A nanobody against a charged strand edge of a BON domain

The site on this BON domain-containing protein from Armatimonadota posed a problem of mixed chemistry. Its strands offered hydrophobic side chains and exposed backbone, but acidic and basic residues surrounded them, so a group that complemented one neighbor could repel the next.

The target sequence was: MVDQKDVRGLRTARTEMSKRGIDIARSDLQLRHGVLMVRGVIVPMPGSNISDVKIEMDHIARLLRQKPEIREVILDCKYQ

The starting nanobody was: QVQLVESGGGLVQAGGSLRLSCAASGRTLRRYSMGWFRQAPGKERDIVAAIFIDRGRIYYADSVKGRFTISRDNAKNTVYLQMNSLKPEDTAVYYCNAFLVDSSGGYRINSWGQGTQVTVSS

The predicted pose of the binder on its target:
Amino acid sequence: MVDQKDVRGLRTARTEMSKRGIDIARSDLQLRHGVLMVRGVIVPMPGSNISDVKIEMDHIARLLRQKPEIREVILDCKYQ
Amino acid sequence: QVQLVESGGGLVQAGGSLRLSCAASGRTLRRYSMGWFRQAPGKERDIVAAIFIDRGRIYYADSVKGRFTISRDNAKNTVYLQMNSLKPEDTAVYYCNAFLVDSSGGYRINSWGQGTQVTVSS
């Protein structure tokens, strides 16, 4: 079941992660009724200024919870 | 970290009821968000219901609203999922998990256990 608010929120999440230096190619994101599940592998983009990708992803999760389409962010991912 | 053990699964006819339990050891659950998840064969594990620590918000997936009830008994360090009006589509392995809130504000799932099988026959 696809909610248009979830579609917009998923696009927002991918965009925010990319802008902040996360390589999203190996990530797996699902957003259902405002609950974002982040799965897969989270890695920094080459050349990014990320010293600890886990800490950066936690920061991104906090920012995403402030978006109107995202109520909660659940991190179930691996970091490289 | 908190250790969680799911129980209460089984075989039930459509229209029936089951109550799943998630008992915690190691740490008290009262400062954790808690959730029930399920994984049907060939599908991703998906959230079914959750009690989030932020204002005690309760979430239900649309497919279970009105039929399932999540509850918490902090004295017993246990979370429950009451499942009524069960359908064959509810057949799955059910997992419970605690959401850890990092200092940076995201919810992080602890490690997954083995789950408890629920099978609903027609």

Residues are numbered sequentially along each chain, without an antibody numbering scheme. All structures were models, and every gain, loss or tie in binding came from computation rather than measurement.

The first variant, D54T in the binder's CDR2, ranked about level with the start. Aspartate had formed a salt bridge with target R65 while lying close to the like-charged E72. Threonine gave up both and hydrogen-bonded to E72, apparently an even trade. The start remained the running best.

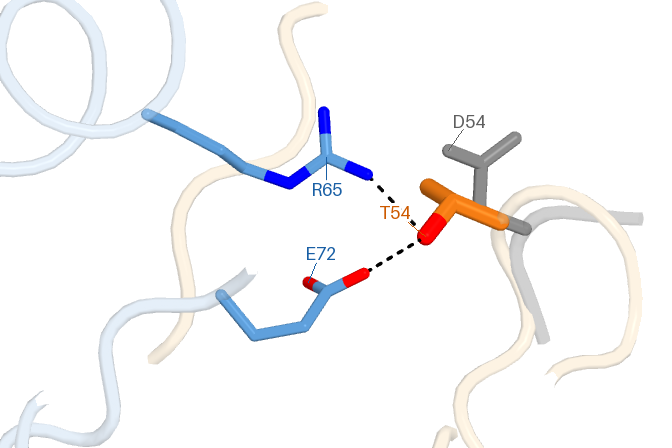
D54T beside target R65 and E72, with the old side chain gray, the new one orange and target residues blue. Throughout, dashed lines are the polar contacts of just the one model drawn; the text follows the consensus of the predictions, so the two can differ.

Y107R, in CDR3, gave a poorer predicted binder. Tyrosine had rested against target R65, E72 and V73, hydrogen-bonded to E72 and paired its backbone with L75. The variant could not be placed reliably, though a positive charge beside R65 was a plausible liability.

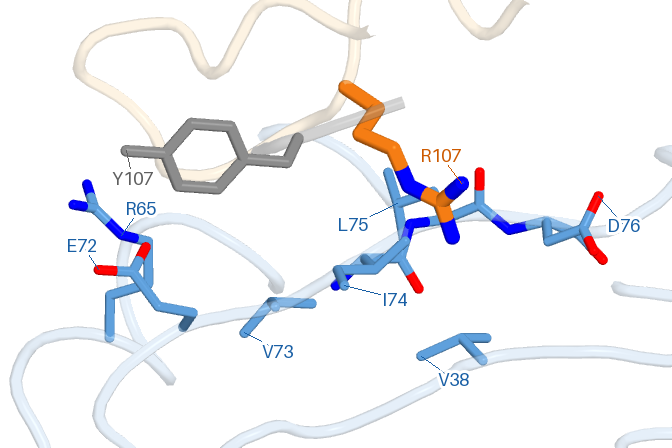
Y107R overlaid on the earlier pose, near target R65, E72, V73 and L75.

The CDR3 pair F99R+Y107R also ranked lower. Phenylalanine had covered target I74, a hydrophobic partner ill suited to arginine. The pose was uncertain, and since Y107R had already lost ground alone, the cost of F99R remained unknown.

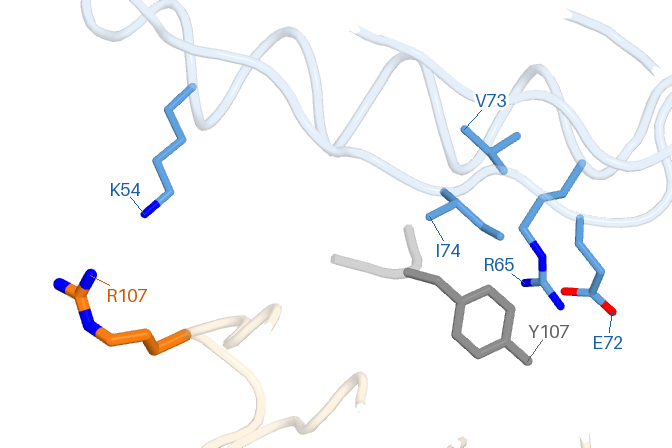
Y107R from the double swap, overlaid on the earlier pose near target R65, E72 and I74.

For R108F, also in CDR3, the predicted effect was negative. Arginine had lain against the like-charged target K54 but formed a salt bridge with D58. No dependable pose emerged for phenylalanine; losing the bridge may have outweighed relief from the repulsion.

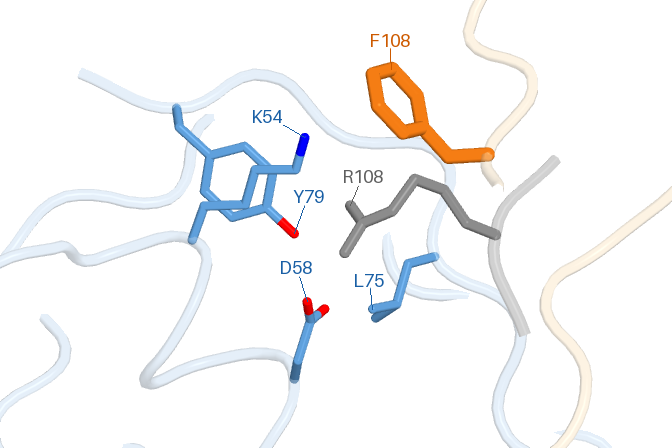
R108F overlaid on the earlier pose, near target K54 and D58.

D102T+Y107T, both in CDR3, ranked below the running best. One swap removed a negative charge near target D58, and the other replaced the broad tyrosine ring with a small polar group. With no trustworthy model of the complex, their effects could not be separated.

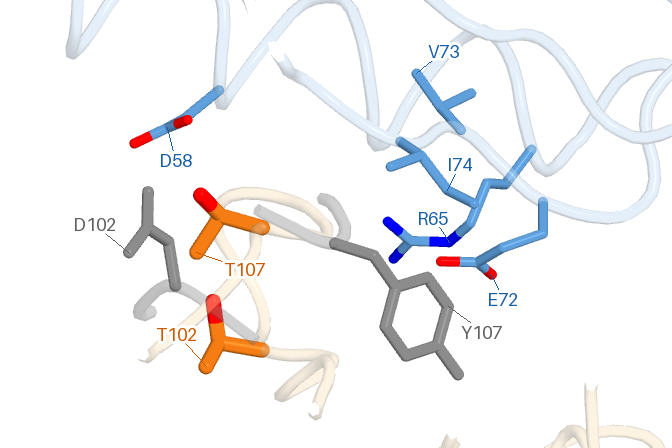
D102T+Y107T with target D58, R65, E72 and V73.

G106H made the nanobody a poorer predicted binder. This CDR3 glycine had only grazed target D58, and the variant had no well-defined pose. Histidine may have lacked room, or the loop may have needed a backbone shape that glycine adopts easily.

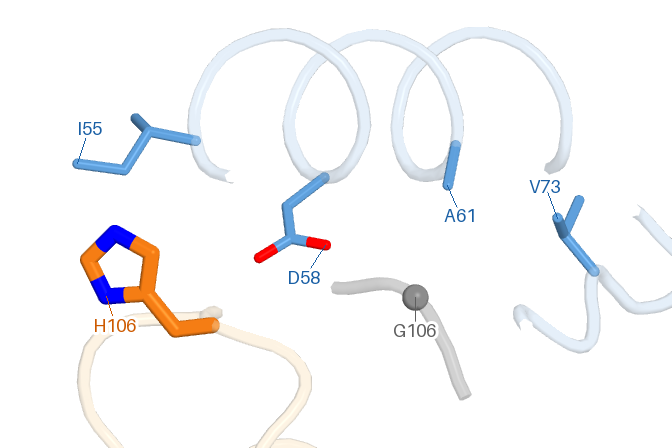
G106H overlaid on the earlier pose, near target D58, A61 and V73.

With R57Y, in CDR2, the predicted effect was large and positive. Arginine had faced the like charge of target R71. Tyrosine instead lay against R71 and hydrogen-bonded to the backbone of H33. Nearby, binder R55 gained hydrogen bonds to the backbone of target R65 and R71, despite approaching R65's charge. Replacing repulsion with an aromatic surface, a good partner for arginine, probably helped the whole loop settle. This variant became the running best.

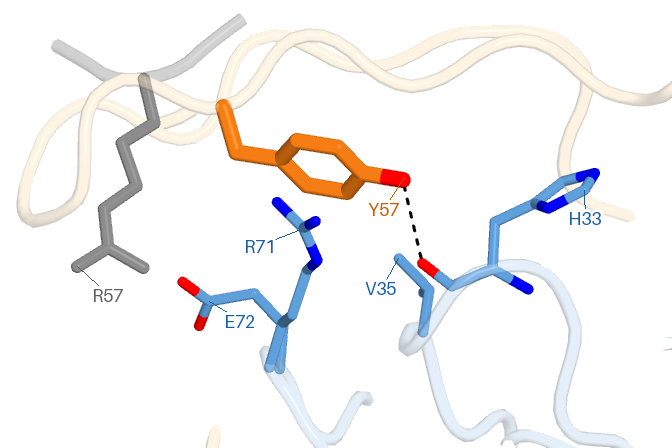
R57Y with target H33, V35, R71 and E72.

Y107L, added next, produced a better predicted binder. Leucine lost tyrosine's hydrogen bond to target E72 and its side-chain contact with V73, and binder S103 lost a hydrogen bond to R62. Yet leucine still nestled against E72 and I74 and kept the backbone pairing with V73 and L75. Given the earlier arginine and threonine variants, the position seemed to want hydrophobic bulk more than a polar tip, although the contacts did not show why leucine beat tyrosine. The swap was carried forward.

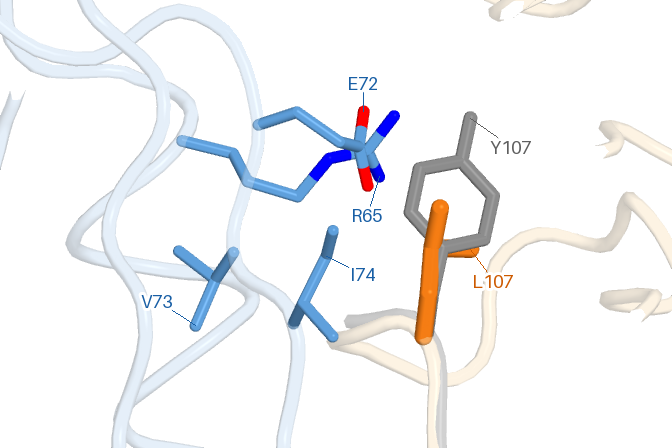
Y107L with target R65, E72, V73 and I74.

Y59S, in CDR2, ranked far lower. Tyrosine had covered target H33 and V35, whereas serine only brushed V35. Binder Y57 also lost its hydrogen bond to the H33 backbone, suggesting that the ring at position 59 both buried target surface and steadied its neighbor.

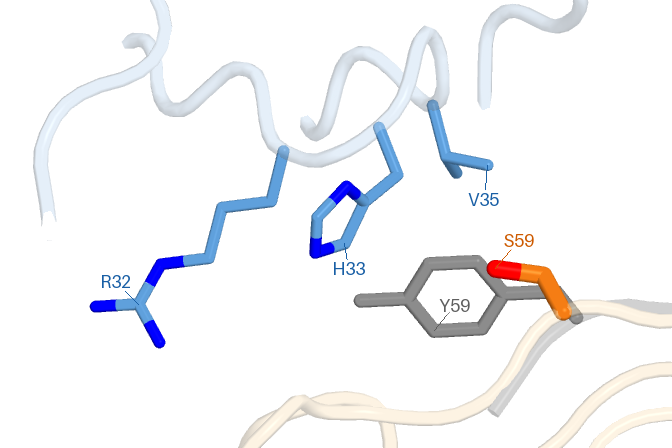
Y59S with target R32, H33 and V35.

The CDR2 swap R55K left predicted binding essentially unchanged. Lysine kept the hydrogen bond to the backbone of target R71 and stayed near the like-charged R65, but lost arginine's bond to the R65 backbone and its snug fit against R71. A new hydrogen bond from the backbone of binder G105 to R65 may have compensated. The running best kept arginine.

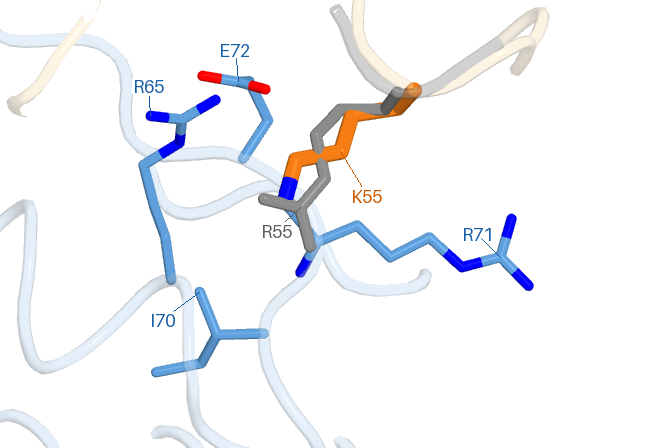
R55K with target R65, I70, R71 and E72.

I109V, in CDR3, had a negative predicted effect. Valine preserved the backbone pairing with target L75 and the contact with D76, but no longer reached I74. Isoleucine's extra carbon apparently mattered for covering that hydrophobic side chain.

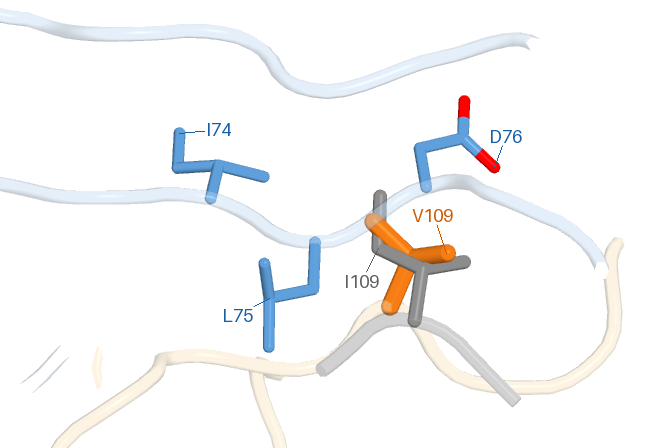
I109V with target I74, L75 and D76.

Y57S+I109R was a much poorer predicted binder. It removed the CDR2 ring lying against target R71 and put a charge where isoleucine had met I74. The binding geometry was unresolved, and either swap could have been responsible.

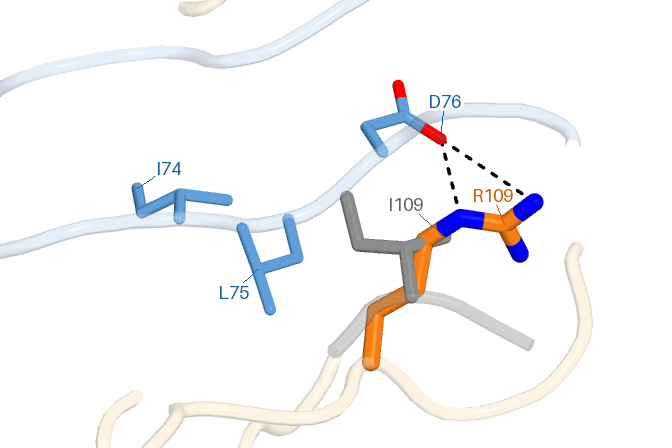
I109R from the double swap, with target I74, L75 and D76.

G106D fell far below the running best. Glycine had by then been in light contact with target D58, A61, V73 and L75, and the variant found no convincing pose. Together with the histidine result, this suggested little tolerance for a side chain, perhaps least of all an acidic one near D58.

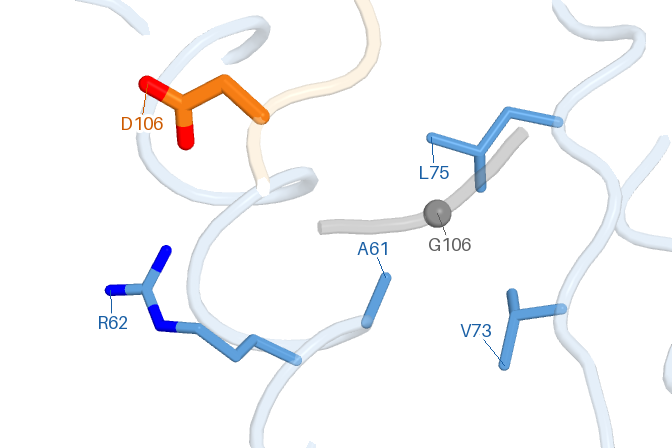
G106D overlaid on the earlier pose, near target A61, R62, V73 and L75.

For Y57G+R108Y the predicted effect was strongly negative. Glycine could not reproduce tyrosine's contacts with target H33 and R71. Meanwhile R108Y removed an arginine that had bridged to D58, hydrogen-bonded to Y79 and leaned on K54 and L75. No reliable pose was obtained, and the loss could not be apportioned.

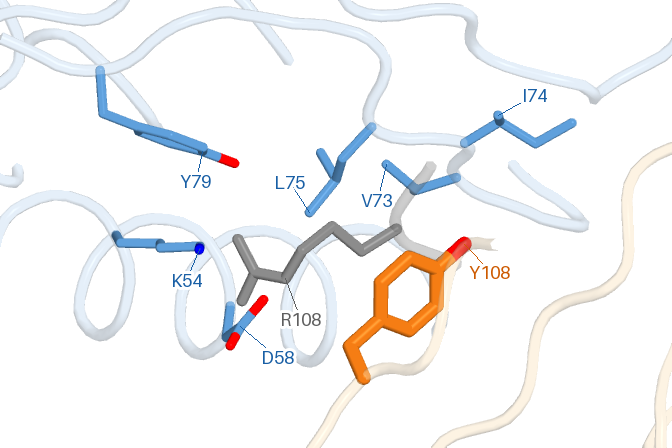
R108Y from the double swap, overlaid on the earlier pose near target K54, D58, L75 and Y79.

R55H+S103Y likewise ranked much lower. In CDR2, histidine was perhaps too short to reach the target backbone at R65 and R71 as arginine had. In CDR3, a bulky ring replaced a serine that had merely skimmed target R62. The pose was indeterminate, leaving both explanations open.

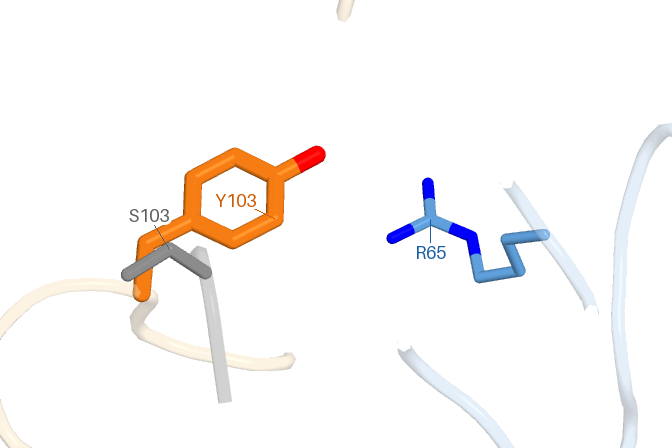
S103Y from the double swap, overlaid on the earlier pose near target R65.

D54T+D102L yielded a better predicted binder and became the running best. Threonine again exchanged the salt bridge to target R65 for a hydrogen bond to E72. In CDR3, D102 had made no lasting contact, whereas leucine rested against target D58. Binder S104 gained a hydrogen bond to the D58 backbone, and Y57 and Y59 extended their contacts to target V35 and R32, respectively. Binder L107 lost touch with E72, and R108 lost its bond to Y79. The earlier tie for D54T pointed toward D102L, but that tie came on a different background and leucine was never tried alone.

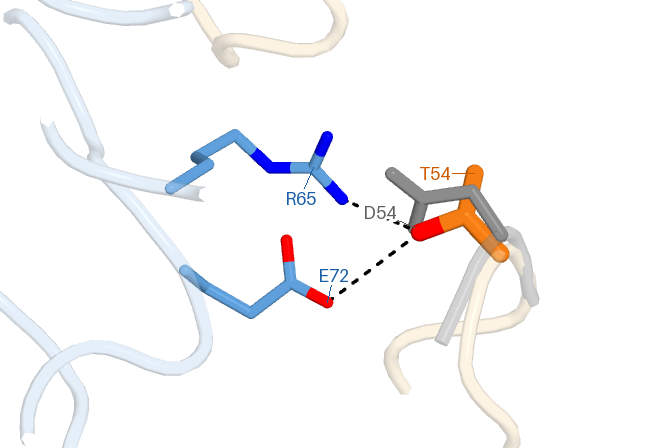
D54T from the double swap, with target R65 and E72.

The best design overall carried D54T+R57Y+D102L+Y107L. It was a far better predicted binder than the start, with a confidently modelled interface.

Its sequence was: QVQLVESGGGLVQAGGSLRLSCAASGRTLRRYSMGWFRQAPGKERDIVAAIFITRGYIYYADSVKGRFTISRDNAKNTVYLQMNSLKPEDTAVYYCNAFLVLSSGGLRINSWGQGTQVTVSS

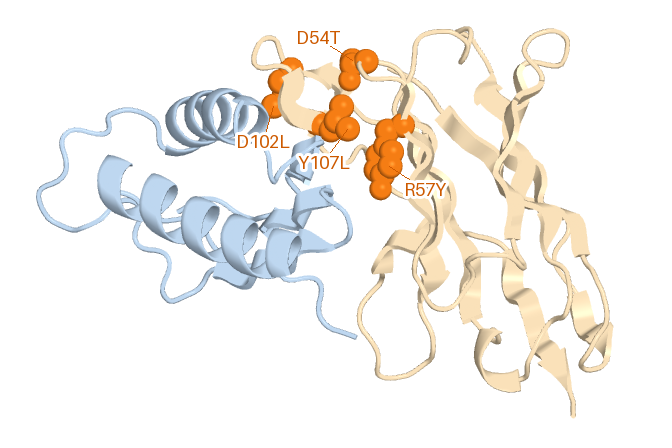
The final complex, with the target pale blue, the binder pale orange and side chains that differ from the start as orange spheres.

Taken together, the predictions favored a CDR3 that paired its backbone with target V73 and L75 and covered I74, using leucine at binder position 107 and isoleucine at 109 alongside F99. They favored glycine at 106 and arginine at 108, although the final model no longer showed that arginine's salt bridge. In CDR2 they favored tyrosines at 57 and 59, spread across target H33, V35 and R71, and a long hydrogen-bond donor, arginine or lysine, at 55. Uncharged residues at 54 and 102, near target E72 and D58, were favored as a pair. The changes to avoid were a positive charge at 57 or 107, any shrinking of 59 or 109, an aromatic ring at 108 and added bulk at 106.